Q: The target is a MoaD/ThiS family protein from Pelotomaculum: MIVLELYPPLEFKNGERKKCLAGRPEGVSAANLLEEVLQEINSSSGLACRPEDMLLVVDGRAAGGDFKVMDGQTVKIMLMAMGG

The starting design is a 93-residue minibinder: DAEKIAIFLNNTQKKIKKKEKKDPGKAKEIAKEIQLVLVDAIPDGDLLSSYVMNVRSGGDEKKRLKLIKKMAKLLENSPKKEEAAQKIRKLVN

The predicted pose of the binder on its target:
Amino acid sequence: MIVLELYPPLEFKNGERKKCLAGRPEGVSAANLLEEVLQEINSSSGLACRPEDMLLVVDGRAAGGDFKVMDGQTVKIMLMAMGG
Amino acid sequence: DAEKIAIFLNNTQKKIKKKEKKDPGKAKEIAKEIQLVLVDAIPDGDLLSSYVMNVRSGGDEKKRLKLIKKMAKLLENSPKKEEAAQKIRKLVN
């Protein structure tokens, strides 16, 4: 199970900031996760966030797009302070 | 000393803002790395998000300084205080 955790003002369509995804044996790339999350966030919040505006954090480190998120990990998703 | 940390963080934010005018790509990368350090060292996501939103919106400087002071107080009590300070100094100097 992969846990997604959004920092304010980001929220999913239901107004929650946490969502659990079913675990995937091969993992999921951070880029694919971010694409799905942004589609939901932008459609529900009226924000126009782009991938370059976001910081993804896994295990205290920034997750680049090629990072493979595995079952049991938590992905923290937030806006970058400067220029994205 | 929380006040020294607040001054340090405020000066760091100003240095990044100045660098943005000369080299926006590098300034963005430095800001990202500093944010990662703060996320790791400061256990208050709401406070950090408020600071990020103020910086992104070009918000009130007095409000931003108040947020920086709150973050500095939490950072002072963080076991990662010295590591975070060292990483930030290296990134901006």

How does it sit?

A: It docks mainly through helices 2 and 3. Binder Gln35 hydrogen-bonds to the backbone of target Leu79 and Ala81, while binder Leu36 and Val39 cover a hydrophobic patch around target Val57 and Met78. Helix 3 lies along target Pro8, Pro9 and the start of the C-terminal tail. All structures and outcomes here are computed, not measured.

Q: Binder Glu20 rests against target Met82. What does Glu20Lys do?

A: Computed binding is about the same, so the starting design remains the template for further mutations. Lysine also lies against target Met82, suggesting that this contact tolerates either charge.

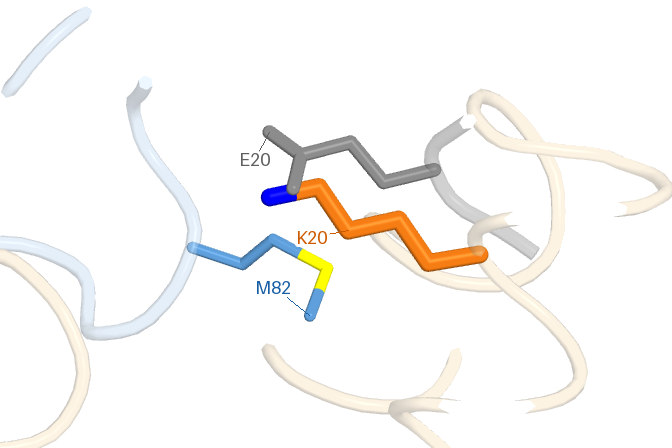
Glu20Lys beside target Met82, with the old side chain gray, the new one orange and target residues blue. The close-ups each come from a single predicted structure, whose polar contacts are dashed; a bond that most other predictions lack is treated as absent in the text.

Q: And Val39Leu, where valine touches target Met78?

A: It is predicted to improve binding and joins the template. Leucine keeps that contact and adds target Val57, so its extra length probably covers more of the hydrophobic patch.

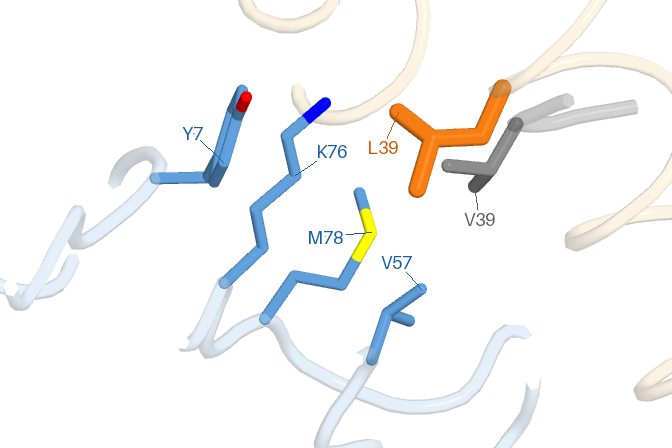
Val39Leu with target Tyr7, Val57, Lys76 and Met78.

Q: Binder Leu36 now sits against target Leu55, Val57 and Ala62. What about Leu36Trp?

A: That variant ranks far worse, and leucine stays. No reliable bound arrangement emerges; the indole may be too bulky for this spot.

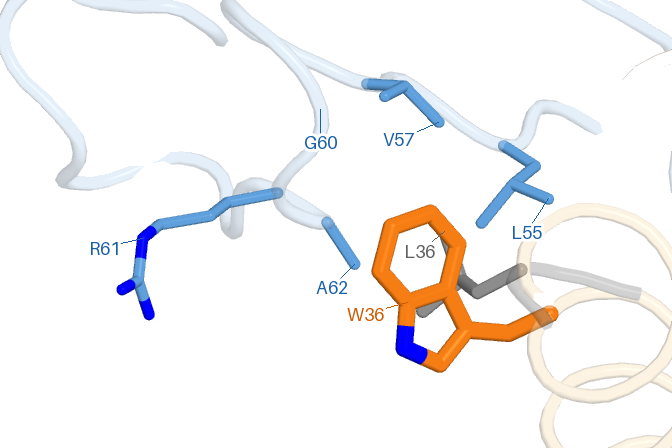
Leu36Trp with target Leu55, Val57 and Ala62.

Q: Binder Arg56 forms a salt bridge with target Asp53, touches target Leu79 and Ala81, and hydrogen-bonds to the backbone of target Met80. How does Arg56Val fare?

A: The modelled interaction gets weaker, so arginine is kept. Valine only grazes target Met80, Ala81 and Met82. A short, nonpolar side chain can make neither polar link, which likely explains the loss.

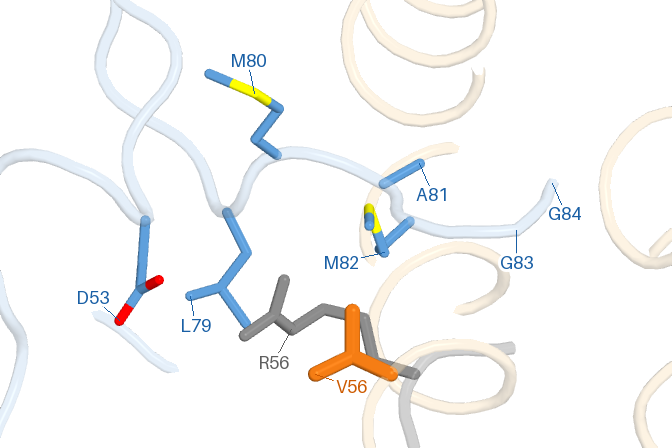
Arg56Val with target Asp53 and Leu79 through Gly84.

Q: In helix 1, binder Ile16 touches target Met82. What happens with Ile16Phe?

A: Computed binding goes down, and the mutation is dropped. The ring meets target Gly83 and Gly84 instead, while binder Glu20 and Ala31 also lose target Met82. Its bulk seems to disturb the packing around that methionine.

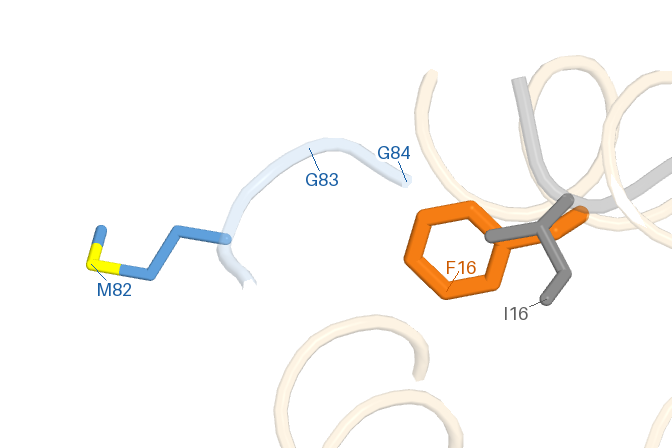
Ile16Phe with target Met82, Gly83 and Gly84.

Q: What about Ile42Asp and Lys63Glu together? Neither binder residue has a steady contact with the target.

A: The pair ranks better, and both are carried forward. Neither new residue engages the target steadily either. Elsewhere, binder Glu20 gains a hydrogen bond to the backbone of target Gly83 and binder Leu39 reaches target Tyr7, though binder Asp46 loses a salt bridge to target Arg17. The benefit may be indirect, and neither mutation can be credited alone.

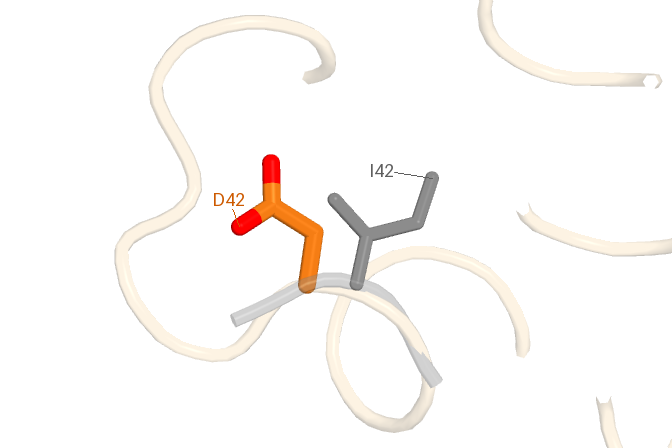
Ile42Asp, with no target residue near enough to draw.

Q: Binder Leu36 now touches target Val57, Arg61 and Ala62. How does Leu36Phe do?

A: It is strongly disfavored by the calculation, so the template stands. Of those three, phenylalanine keeps only target Val57. Together with the tryptophan result, this suggests the site accommodates leucine but not large, rigid rings.

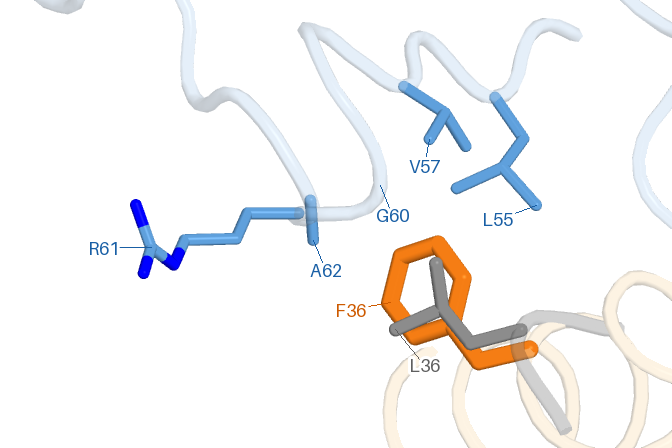
Leu36Phe with target Val57, Arg61 and Ala62.

Q: The backbone of binder Pro43, in a loop, hydrogen-bonds to target Tyr7. What does Pro43Leu do?

A: Computed binding drops sharply, and proline stays. Leucine finds no steady partner, and binder Glu20 loses target Met82 and Gly83. Proline's ring restricts the backbone, so it may hold the loop in a shape that seats the helices.

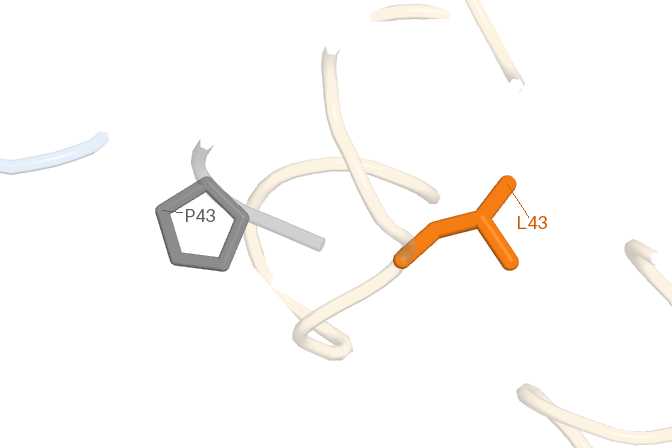
Pro43Leu, with the old binder laid onto the new pose and no target residue near enough to draw.

Q: Binder Glu20 now both touches target Met82 and hydrogen-bonds to target Gly83. What about Glu20Met?

A: It is predicted to impair binding and is set aside. Methionine still touches target Met82, but the hydrogen bond is gone, which is a plausible cause.

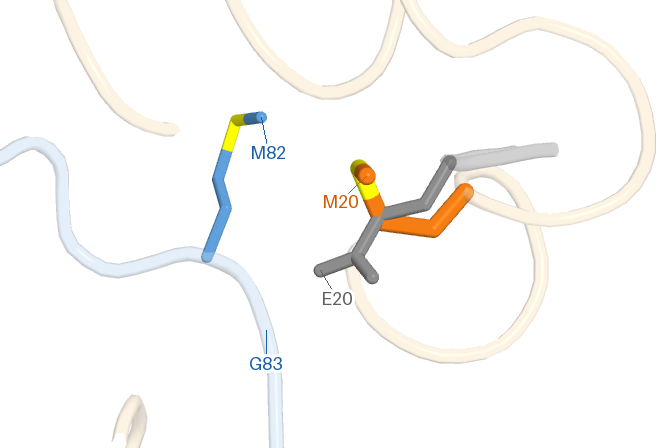
Glu20Met with target Met82 and Gly83.

Q: And Glu20Leu, starting from those same two contacts?

A: This ranks worse than the template too. Leucine merely brushes target Met82 and Gly83. Both nonpolar replacements point to the value of the hydrogen bond; lysine was tolerated in an earlier template that lacked it.

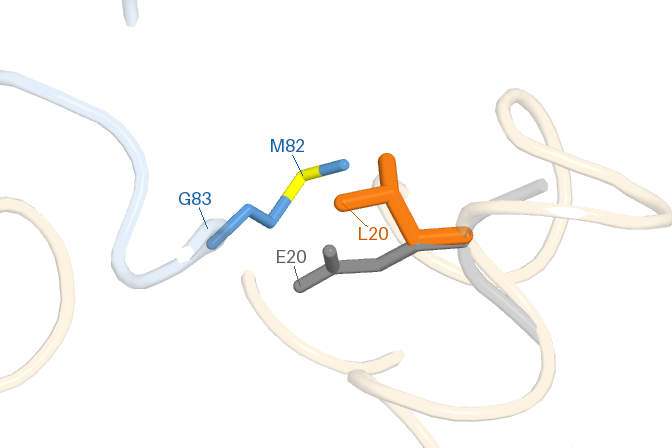
Glu20Leu with target Met82 and Gly83.

Q: How does Pro43Thr fare, at the loop's backbone link to target Tyr7?

A: The modelled interaction gets much weaker, so proline remains. Threonine loses the link, and binder Glu20 again lets go of the target's tail. Since polar and nonpolar replacements fare alike, proline's geometry is probably what matters.

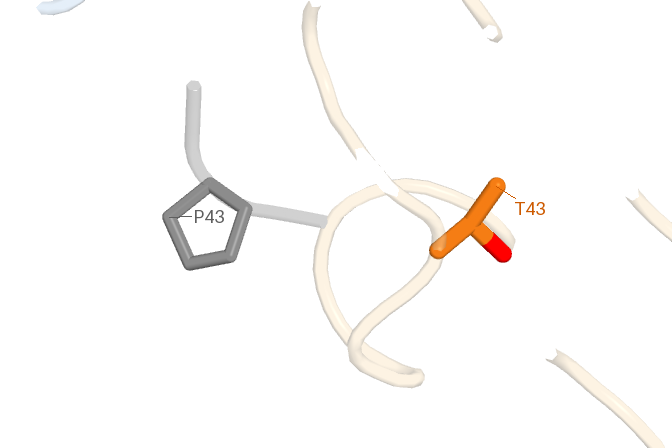
Pro43Thr, with the old binder laid onto the new pose and no target residue within drawing range.

Q: Binder Ser57 only skims target Gly84. What does Ser57Thr do?

A: The ranking hardly moves, and serine stays. Threonine skims the same glycine, so an added methyl group apparently offers little at this edge.

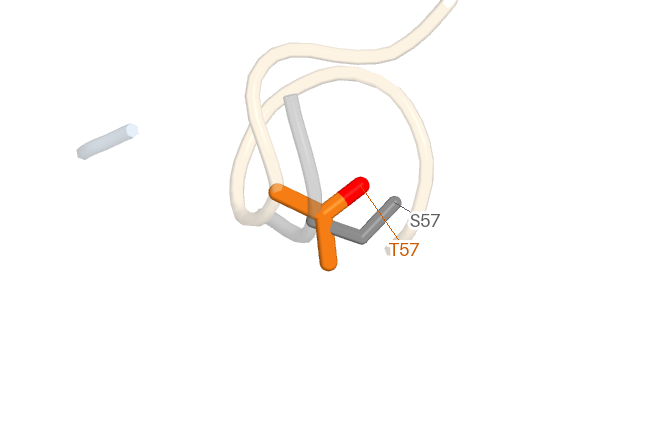
Ser57Thr, with no target residue close enough to show.

Q: Binder Tyr51 lies against target Ala81. What about Tyr51Arg?

A: It is predicted to impair binding greatly and is discarded. There is no dependable pose to inspect, but a flexible, charged side chain may be a poor substitute for a ring beside a nonpolar alanine.

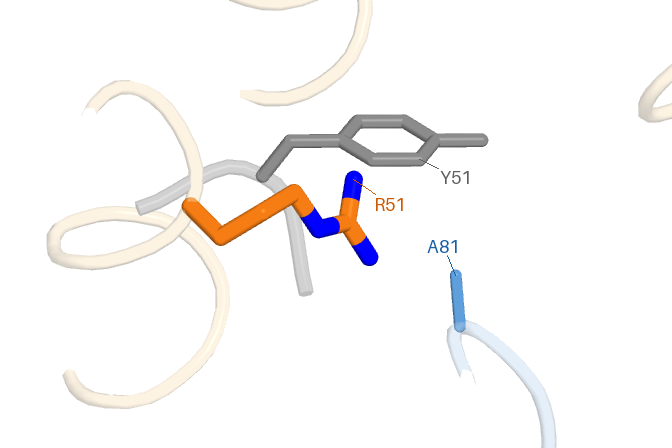
Tyr51Arg beside target Ala81, with the variant laid onto the earlier design's pose.

Q: Binder Lys28 touches target Glu52, Met80 and Met82, and hydrogen-bonds to that glutamate's backbone. How does Lys28Ala do?

A: Computed binding is essentially unchanged, and lysine is retained. Alanine scarcely reaches the two methionines, so lysine's contacts seem to add little overall.

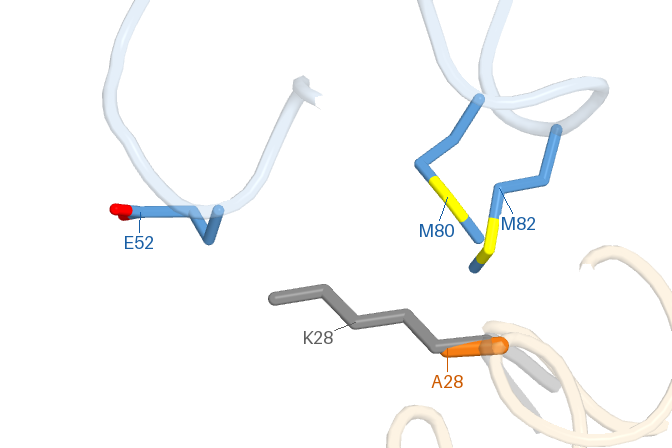
Lys28Ala with target Glu52, Met80 and Met82.

Q: Binder Ile16 now only brushes target Ala81 and Met82. What happens with Ile16Val?

A: The calculation favors it, and it enters the template. Valine just grazes target Met82, while binder Lys87 gains a hydrogen bond to the backbone of target Gly60. A smaller residue may leave the tail room to settle, consistent with the phenylalanine result, but valine's own contacts don't explain the gain.

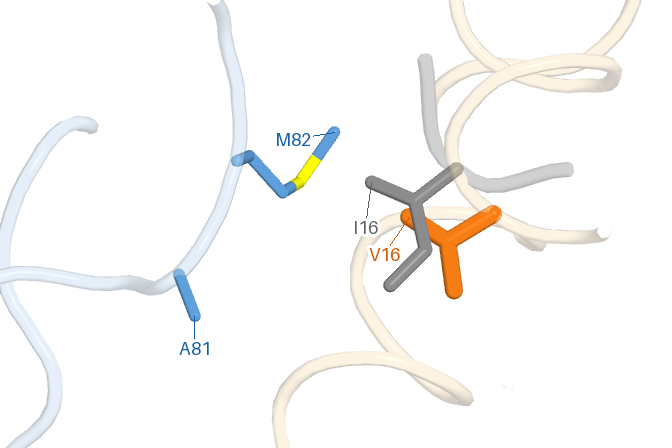
Ile16Val with target Ala81 and Met82.

Q: Binder Ala31 sits against target Met82. What about Ala31Ser?

A: It ranks about level, so alanine stays. Serine keeps the contact, probably because it is also small. Binder Lys17 and Glu20 lose hydrogen bonds to target Gly83, perhaps offset by a new one from binder Ser49 to the backbone of target Pro8.

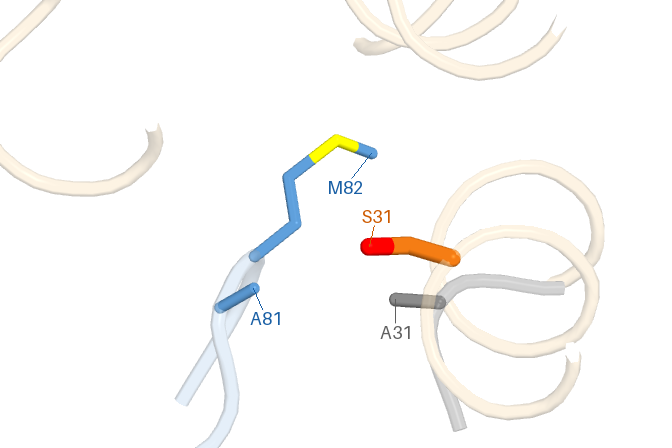
Ala31Ser with target Ala81 and Met82.

Q: Which design comes out best overall?

A: The one carrying Ile16Val, Val39Leu, Ile42Asp and Lys63Glu: DAEKIAIFLNNTQKKVKKKEKKDPGKAKEIAKEIQLVLLDADPDGDLLSSYVMNVRSGGDEKERLKLIKKMAKLLENSPKKEEAAQKIRKLVN

It ranks far better than the start, and its interface is predicted with confidence.

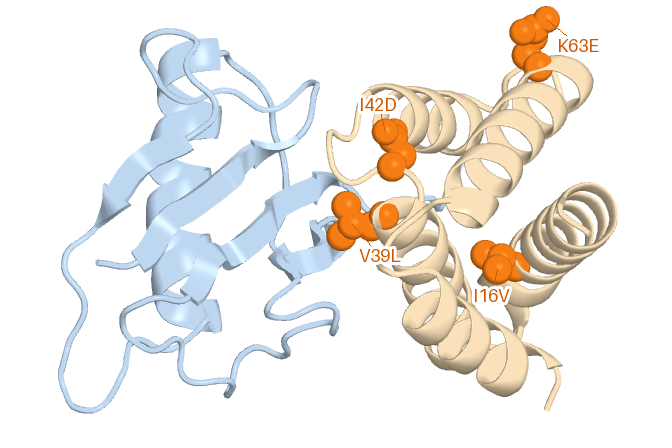
The final complex, with the target pale blue, the binder pale orange and side chains that differ from the start as orange spheres.

Q: So what does this target want from a binder?

A: The predictions favor leucines at binder positions 36 and 39 over target Val57, Pro43 at target Tyr7, and Tyr51 against target Ala81. They also favor long polar side chains that hydrogen-bond to the backbone of the target's tail, as binder Glu20 and Arg56 do. Binder Gln35 makes similar bonds, though no variant tests it. Near target Met82, a compact valine is preferred at binder position 16, and the acidic binder pair Asp42 and Glu63 is favored without steady contact.

Binder positions 28, 31 and 57 tolerate the mutations tried. The predictions argue against aromatic bulk at 16 or 36, nonpolar replacements at 20 or 56, arginine at 51, and giving up proline at 43.